# An antibody Fv against the enterocin A immunity protein

A helical glutamine formed the hub of the site on the *Streptococcus* enterocin A immunity protein, where both chains of the starting Fv converged. All structures were modelled, and every verdict on binding came from a prediction model's rating of the interface rather than from experiment.

Target sequence: MSALKWFSGGKNRKKEAVRILDLLIASHAQGYNQSQHFIKVLHQYQDELQSNGTSVPLIISRINVELASVLKEGKITVTPQESDYLKQLRAVSNIRYGY

Starting Fv: VH: EVQLVQSGPELKKPGASVKVSCKASGYTITDFSLNWVRQAPGQGLEWMGWIITYISKPTYADDFKGRFVFSLDTSVSTAYLQISSLKAEDTAVYYCERPGDLGNWGQGTLVTVSS VL: DIQVTQSPSSLSASVGDRVTITCITSTDIGSIINWYQQKPGKVPKLLISGNTILLPGVPSRFSGSGSGTDFTLTISSLQPEDVATYYCLQIYAKTLTFGQGTKVEIK

The two are predicted to dock like this:
């Protein structure tokens, strides 16, 4: 897990968050109980992360709150692997390197 | 109930273009992503890419970047695959597929490219 | 793109035999792999989702196992209706990859 905890700035944190969102989108879009609304939300955050001038920690903090709401209100079932991806995404937001 | 009905077979010359349609019925096309898969005669399956139908965003496998374009027209519940600059090695059956456990595959569209 | 190597390319077995088909991926994909069956002249169908989940109507003689880079589809007792080509599909990455396929025949 050492590669996930770089102390170099927000650029590496952004790359890791985008990678995790890619995995979530692909896994969910190929699954049995997919939700296109959930996929859209994930993709919107991915696009926002890749835009210039936006604070990565602020985006990830907001995504943690909004994803919890989207999953609960939409009654969206995630797989154990997708739950692990969500946990990894929260871990990126907790890294304080170069913030 | 749920059906993906594809356009009929195509016979083309090298250098031409073709547009394969995939019409969805029995569900709202924006509720599921769509995969495109090809199978050359006597060969295995190749995943070409997918389109996130809710936002009309395509993703292509490396070998299918360039000449292959996925698109969507939600007003007629139809996805499209366009292939430009056709080559002989593009001869294949092309499938659209709704992913997930429901197993919804189009019937396939044979595209034959010969001089 | 993740490379997926499927073996064997073909096999012949008797009714009742145990059959195994292997897929090896170029990178660790956890357990995020599907298995498809394509009978001659038919469109493919999904048999096993996420490595271990049998779809409704799939006989219990089919099973998936493995993790990381090595995955196996097993048919515990081959039946005549199992004559088909089988494919794995890694669904871990942003872009997906089929194995090359394994043609299963009855001796």
């Amino acid at each position: 897990m050492s590669a996930l905890k770089w102390f170099s700035g927000g650029k590496n944190r952004k790359k890791e968050a985008v990678r995790i969102l890619d995995l979530l989108i692909a896994s969910h879009a190929q699954g049995y109980n997919q939700s296109q609304h959930f996929i859209k939300v994930l993709h919107q955050y991915q696009d926002e992360l890749q835009s210039n001038g936006t604070s990565v920690p602020l985006i990830i903090s907001r995504i943690n709150v909004e994803l919890a709401s989207v999953l609960k209100e939409g009654k969206i079932t995630v797989t154990p692997q997708e739950s692990d991806y969500l946990k990894q995404l929260r871990a990126v937001s907790n890294i304080r390197y170069g913030y | 109930e749920v059906q993906l009905v594809q356009s009929g077979p195509e016979l083309k010359k090298p250098g031409a273009s073709v547009k394969v349609s995939c019409k969805a019925s029995g569900y709202t096309i924006t509720d599921f992503s769509l995969n495109w898969v090809r199978q050359a005669p006597g060969q295995g399956l190749e995943w070409m890419g997918w389109i996130i139908t809710y936002i009309s965003k395509p993703t292509y496998a490396d070998d299918f970047k360039g000449r292959f374009v996925f698109s969507l027209d939600t007003s007629v519940s139809t996805a499209y695959l366009q292939i430009s600059s056709l080559k002989a090695e593009d001869t294949a059956v092309y499938y659209c597929e709704r992913p997930g456990d429901l197993g919804n595959w189009g019937q396939g569209t044979l595209v034959t490219v010969s001089s | 793109d993740i490379q997926v190597t499927q073996s064997p390319s073909s096999l012949s077995a008797s009714v009742g035999d145990r059959v195994t088909i292997t897929c090896i991926t170029s990178t660790d994909i956890g357990s995020i792999i599907n298995w498809y069956q394509q009978k001659p002249g038919k469109v493919p169908k999904l048999l096993i989702s996420g490595n271990t989940i049998l779809l409704p109507g799939v006989p219990s003689r089919f099973s998936g196992s493995g993790s990381g880079t090595d995955f196996t589809l097993t048919i515990s007792s081959l039946q005549p209706e199992d004559v088909a080509t089988y494919y794995c599909l890694q669904i871990y990455a942003k872009t997906l990859t089929f194995g090359q396929g394994t043609k299963v025949e009855i001796k």

Numbering is sequential along each chain. Binder residues are marked VH or VL, and unmarked residues, including that glutamine, Gln30, are the target's. Each candidate was built from and compared with the current lead, initially the starting Fv.

## Around Gln30 and Gln34

The first candidate put tyrosine in place of VH Asn35, which hydrogen-bonded to Gln30. Predicted binding was far weaker. No reliable pose emerged, perhaps because the ring crowded the glutamine.

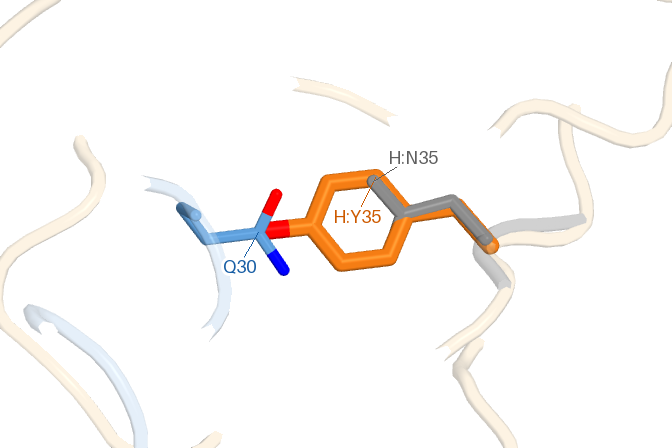
Tyrosine in place of VH Asn35 near Gln30, overlaid on the earlier pose, with the old side chain gray, the new orange and the target blue. Dashes in these pictures mark polar contacts in a single prediction; the text goes by what most predictions agree on, which may be fewer bonds.

Proline was tried in place of VH Phe32, which lay against Gln34. This was a poorer predicted binder, and its placement was uncertain. Proline removes the aromatic face and constrains the backbone, either of which could have mattered.

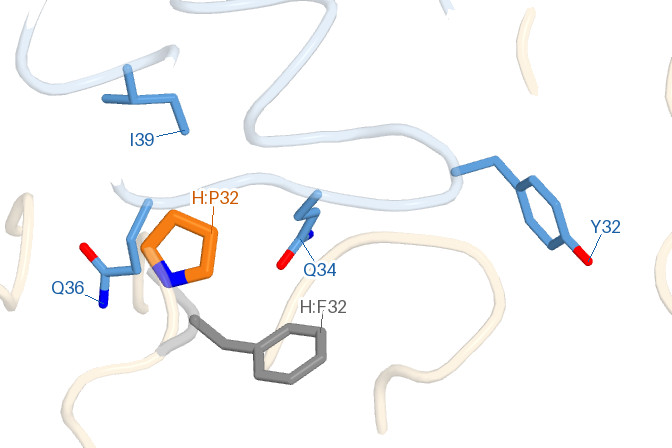
Proline in place of VH Phe32, near Gln34 and Gln36.

One candidate combined alanine in place of VH Asp31, leucine for VH Phe32, tyrosine for VL Ile91 and leucine for VL Tyr92. The aspartate had grazed Gln34 and Gln36, while the others rested on Gln34, Gln30 and Leu23, respectively. It scored far below the current lead. With no dependable pose, no single substitution could be blamed.

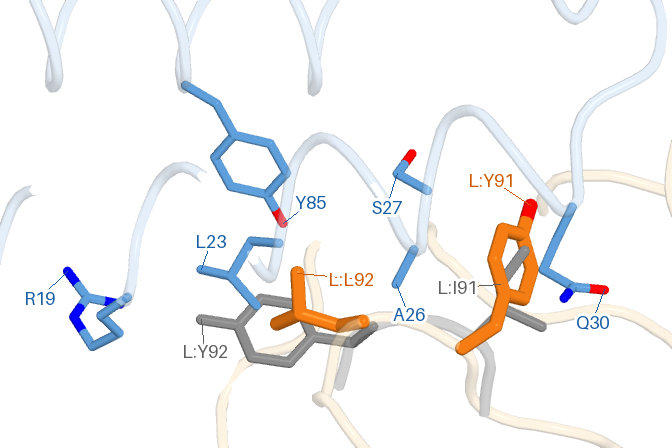
Tyrosine at VL 91 and leucine at VL 92, overlaid on the earlier pose near Leu23 and Gln30.

Tyrosine in place of VL Leu96 altered another side chain touching Gln30. The Fv was expected to be a weaker binder. Its pose was unresolved, though the ring may have fitted less well than leucine.

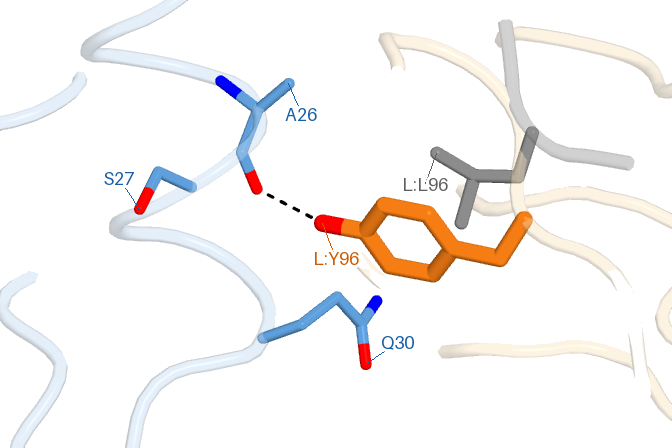
Tyrosine in place of VL Leu96, near Ala26 and Gln30.

VH Pro99, also against Gln30, was exchanged for tyrosine. Predicted binding was much weaker, and the model settled on no convincing arrangement. Added bulk or lost rigidity in CDR-H3 could have been responsible.

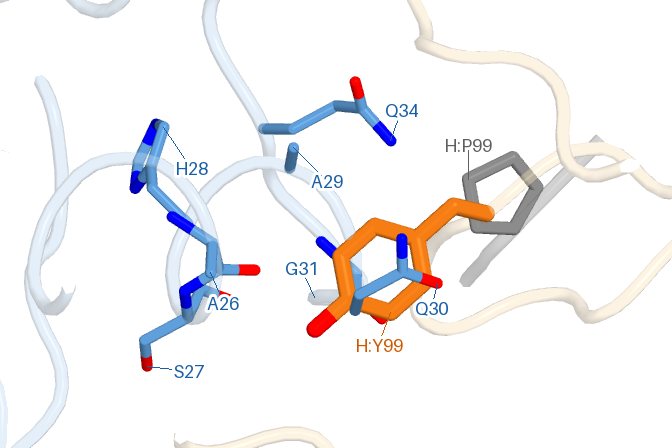
Tyrosine in place of VH Pro99, overlaid on the earlier pose near Gln30 and Gly31.

## The Leu23, Gln81 and Lys40 flanks

Glycine was put in place of VL Ala93, which only brushed Leu23 and Ala26. A better predicted binder resulted and became the current lead. Local contact stayed marginal, but VL Pro56 met Tyr32, and backbone hydrogen bonds linked VH Asp31 to Gln36 and VH Pro99 to Gln34, while some other VH contacts lapsed. Glycine's flexibility may have let the Fv resettle.

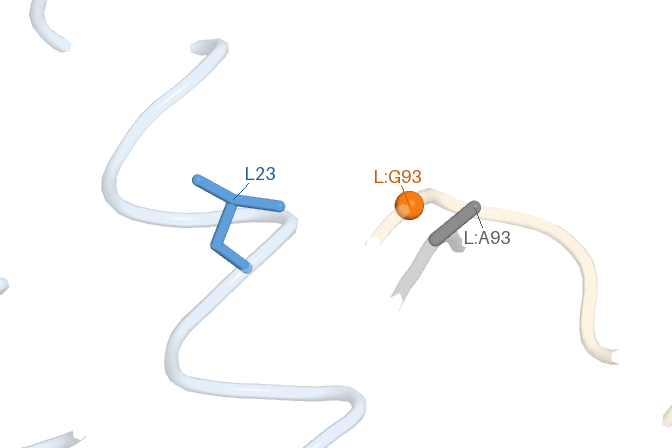
Glycine in place of VL Ala93, beside Leu23.

Glutamine went in place of VL Ser31, which shared a backbone hydrogen bond with Gln81. The candidate scored below the current lead. The glutamine found no lasting partner and the newly gained contacts disappeared, suggesting that a short side chain suited this position.

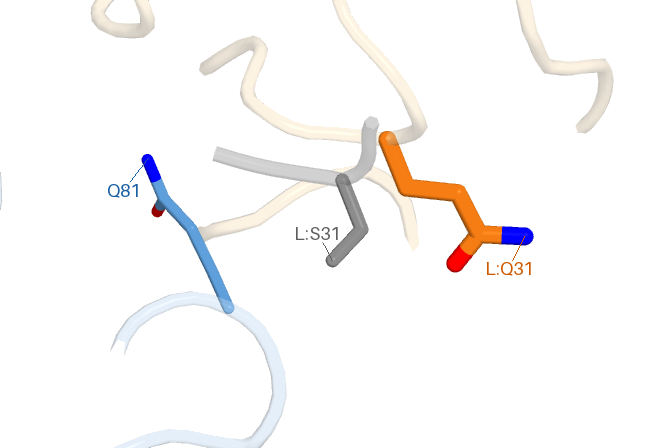
Glutamine in place of VL Ser31, near Gln81.

Alanine in place of VH Ser33, VL Gly93 and VL Leu96 accompanied aspartate in place of VH Tyr54. The serine had skimmed Gln36, the glycine had skimmed Leu23 and Ala26, the leucine had touched Gln30, and the tyrosine had packed and hydrogen-bonded with Lys40. Predicted binding was weaker. VH Ala33 made backbone hydrogen bonds with Gln34 and Gln36, and VH Asp54 lay against Gln36 and Lys40, but VL Ala96 fell short of Gln30, one possible cause.

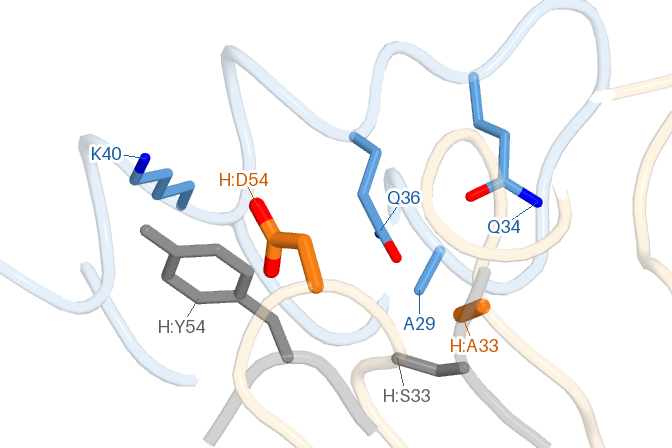
Aspartate at VH 54 and alanine at VH 33, near Gln34, Gln36 and Lys40.

Leucine was then tried in place of VH Tyr54, the partner of Lys40. This Fv was expected to be a far stronger binder and took over as the current lead. Leucine packed against Gln36 and Lys40 and made a backbone hydrogen bond with Gln36, while VH Ser33 gained bonds to Gln34 and Gln36. The smaller nonpolar side chain probably nestled against the aliphatic stems of glutamine and lysine, seating the VH loops better.

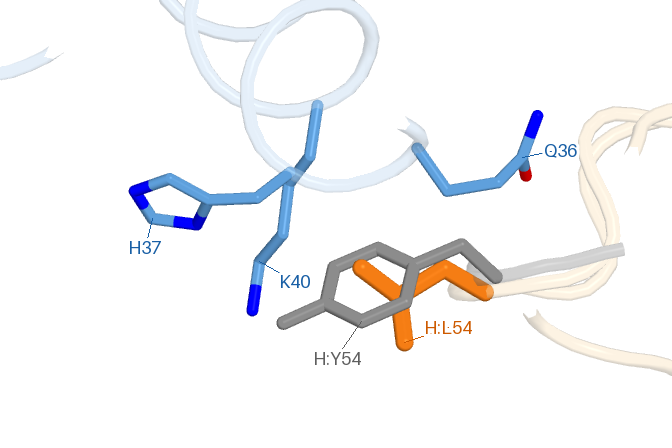
Leucine in place of VH Tyr54 near Gln36 and Lys40, with the old binder overlaid on the new pose.

In VL, serine went in place of Ile29, glutamine of Gly30, valine of Ile32 and alanine of Gly93. The first two had lacked steady contacts, VL Ile32 had rested on Gln81 and Tyr85, and VL Gly93 had grazed Asp22, Leu23 and Ala26. Predicted binding was stronger, and the set was carried forward. VL Gln30 reached Leu23 and Tyr85, with a backbone hydrogen bond to Tyr85 and a further bond to Gln88. VL Val32 retained Gln81, and VL Ala93 packed against Asp22 and Leu23. The broader footprint plausibly helped, although no substitution was isolated.

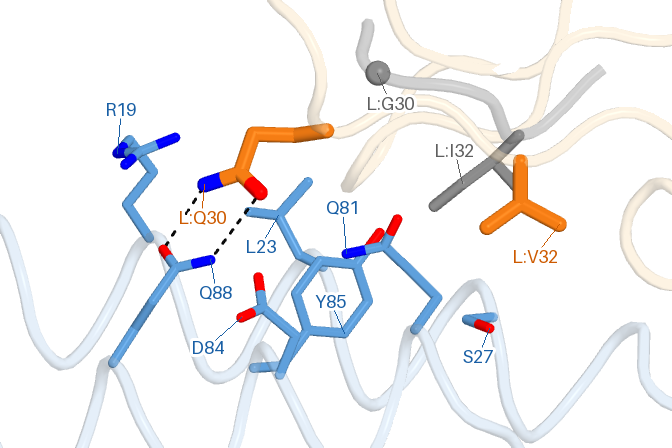
Glutamine at VL 30 and valine at VL 32, near Leu23, Gln81, Tyr85 and Gln88.

## Along the Asp22 helix

Glutamine in place of VH Trp50 removed a ring covering Ile25 and Ala29. Predicted binding was essentially unchanged, so the current lead stood. A new hydrogen bond to the target's Gln30 may have offset the lost packing.

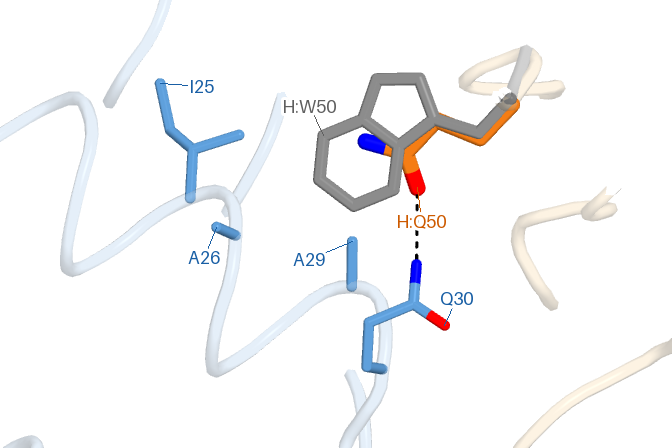
Glutamine in place of VH Trp50, near Ile25, Ala29 and Gln30.

Asparagine in place of VH Thr30 was combined with glutamate for VL Ser31, proline for VL Ile91 and serine for VL Ala93. The first two positions had lightly touched Gln36 and Gln81, respectively; the isoleucine had met Ala26 and Gln30, and the alanine Asp22 and Leu23. The combination was a poorer predicted binder. VL Ser93 hydrogen-bonded to Asp22, but the glutamate and proline made no stable contact and VL Tyr92 left Leu23. Lost packing probably outweighed the new bond.

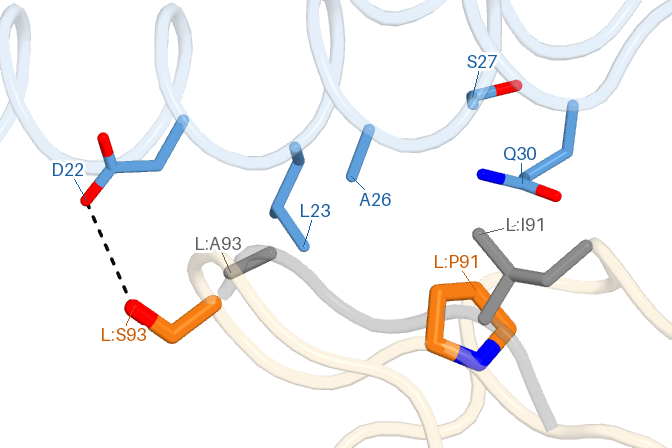
Serine at VL 93 and proline at VL 91, near Asp22, Ala26 and Gln30.

Valine in place of VL Ile91 shortened the side chain against Ala26 and Gln30. It scored about level with the current lead and was not kept. Both contacts survived, so the extra carbon seemed dispensable.

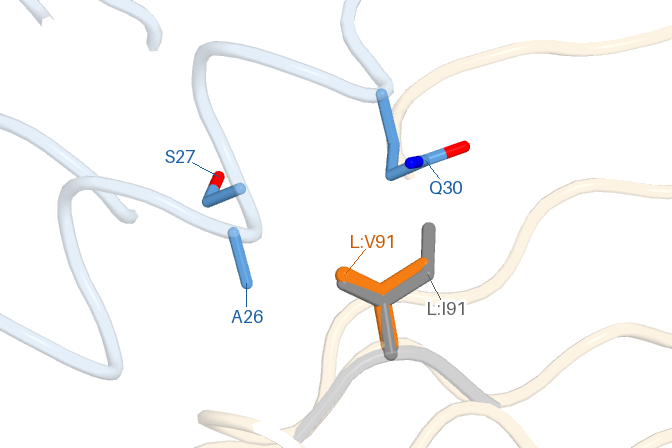
Valine in place of VL Ile91, near Ala26 and Gln30.

VL Lys94, lying against Asp22, gave way to threonine. Predicted binding held steady, leaving the current lead in place. Threonine kept the contact, implying that the positive charge contributed little.

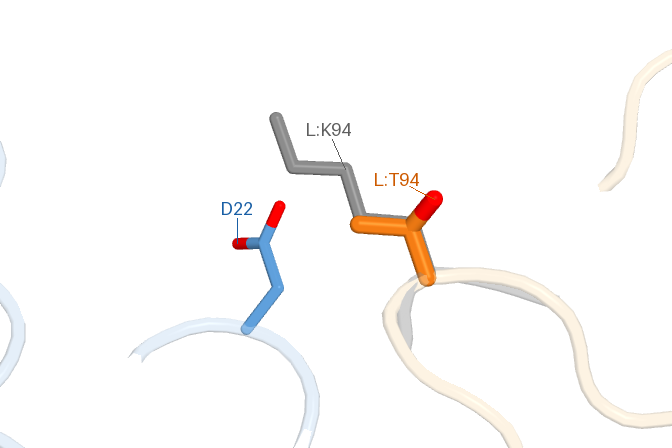
Threonine in place of VL Lys94, beside Asp22.

## The Gln36 patch and the centre

Asparagine in place of VH Thr30 came with isoleucine in place of VH Thr53, VH Leu54 and VL Gln30. VH Thr30 had brushed Gln36, VH Thr53 and VH Leu54 had hydrogen-bonded to it, and VL Gln30 had engaged Leu23, Tyr85 and Gln88. The candidate was expected to be a weaker binder. All three VH positions lost Gln36, though VH Ile54 stayed on Lys40, and VL Ile30 lost Leu23 and Gln88. Isoleucine's side chain cannot hydrogen-bond, which may partly explain the decline.

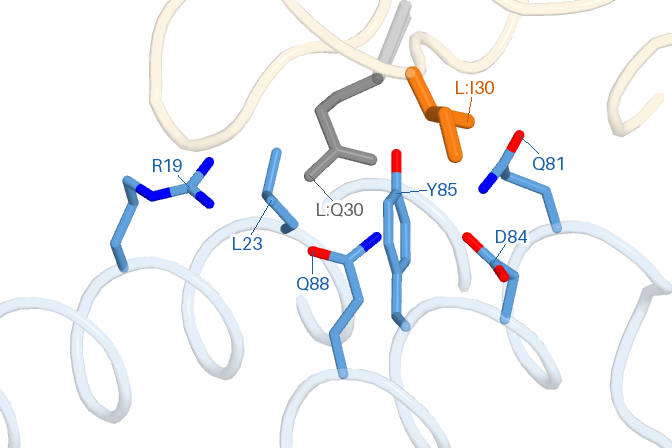
Isoleucine in place of VL Gln30, near Gln81, Tyr85 and Gln88.

Within VH, phenylalanine went in place of Asp31, arginine of Ser33, and asparagine of both Thr53 and Leu54. The aspartate had grazed Gln34 and Gln36, and the other three had hydrogen-bonded with Gln36. Predicted binding was far weaker. No trustworthy pose was found, but crowding of this polar network was one possibility.

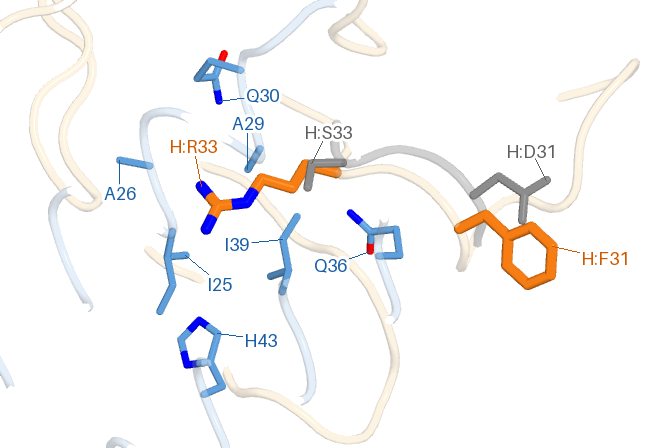
Arginine at VH 33 and phenylalanine at VH 31, overlaid on the earlier pose near Gln30 and Gln36.

Serine in place of VH Asn35 shortened a hydrogen-bonding partner of the target's Gln30. The score hardly moved, and the current lead remained. Serine scarcely reached the glutamine; given the earlier tyrosine result, small size seemed to matter more than the bond.

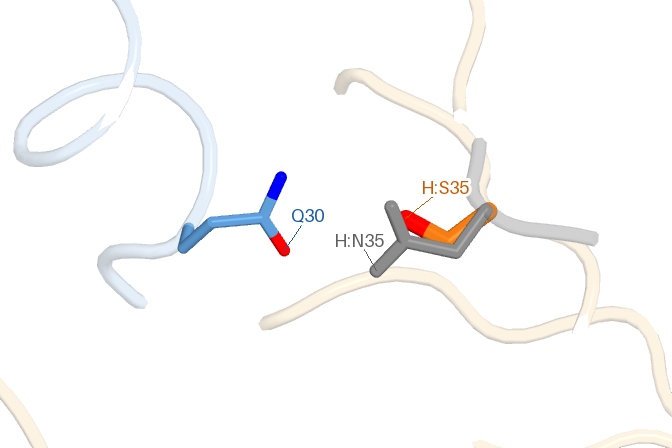
Serine in place of VH Asn35, near the target's Gln30.

Lysine was put in place of VL Leu96, which packed against the target's Gln30. This was a much poorer predicted binder. Lysine kept that contact, but VL Gln30 lost its packing on Tyr85, and VL Ala93 left Asp22 and Leu23. A poorly solvated charge at the centre may have unsettled VL.

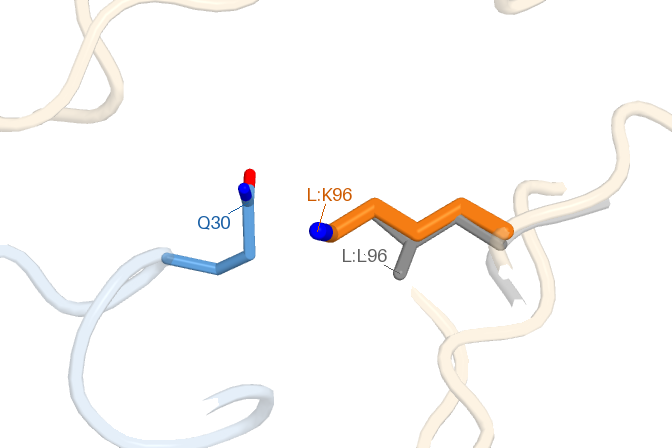
Lysine in place of VL Leu96, beside the target's Gln30.

## The interface as a whole

The best design carried VH Leu54 and VL Ser29, Gln30 and Val32, with VL 93 restored to alanine. It scored far above the starting Fv, with a confidently modelled interface.

Final Fv: VH: EVQLVQSGPELKKPGASVKVSCKASGYTITDFSLNWVRQAPGQGLEWMGWIITLISKPTYADDFKGRFVFSLDTSVSTAYLQISSLKAEDTAVYYCERPGDLGNWGQGTLVTVSS VL: DIQVTQSPSSLSASVGDRVTITCITSTDSQSVINWYQQKPGKVPKLLISGNTILLPGVPSRFSGSGSGTDFTLTISSLQPEDVATYYCLQIYAKTLTFGQGTKVEIK

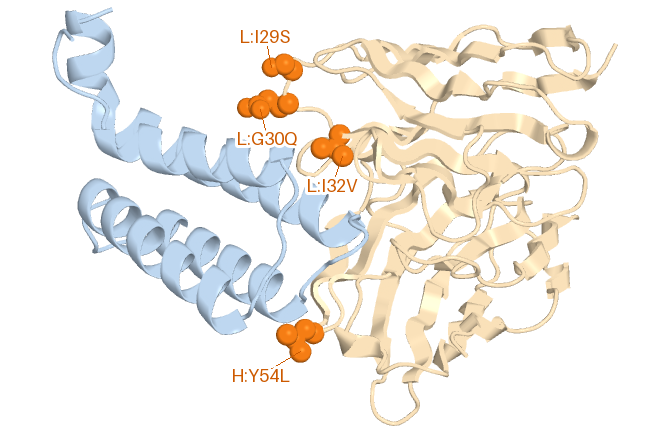
The final complex, with the target pale blue, the binder pale orange and side chains differing from the start as orange spheres.

Around the target's Gln30, the predictions favored compact, uncharged neighbours: asparagine or serine at VH 35, proline at VH 99, isoleucine or valine at VL 91 and leucine at VL 96. They argued against tyrosine at VH 35, VH 99 or VL 96, and against lysine at VL 96.

At Gln36 and Lys40, leucine at VH 54 gave the largest predicted gain, alongside the small hydrogen-bonding VH Ser33 and VH Thr53. Phenylalanine was preferred to proline at VH 32, against Gln34. On the other flank, the favored combination used glutamine at VL 30 to span Leu23, Tyr85 and Gln88, and serine was preferred to glutamine at VL 31. VH 50 and VL 94 tolerated the polar replacements tried, making them the likeliest places for further variation.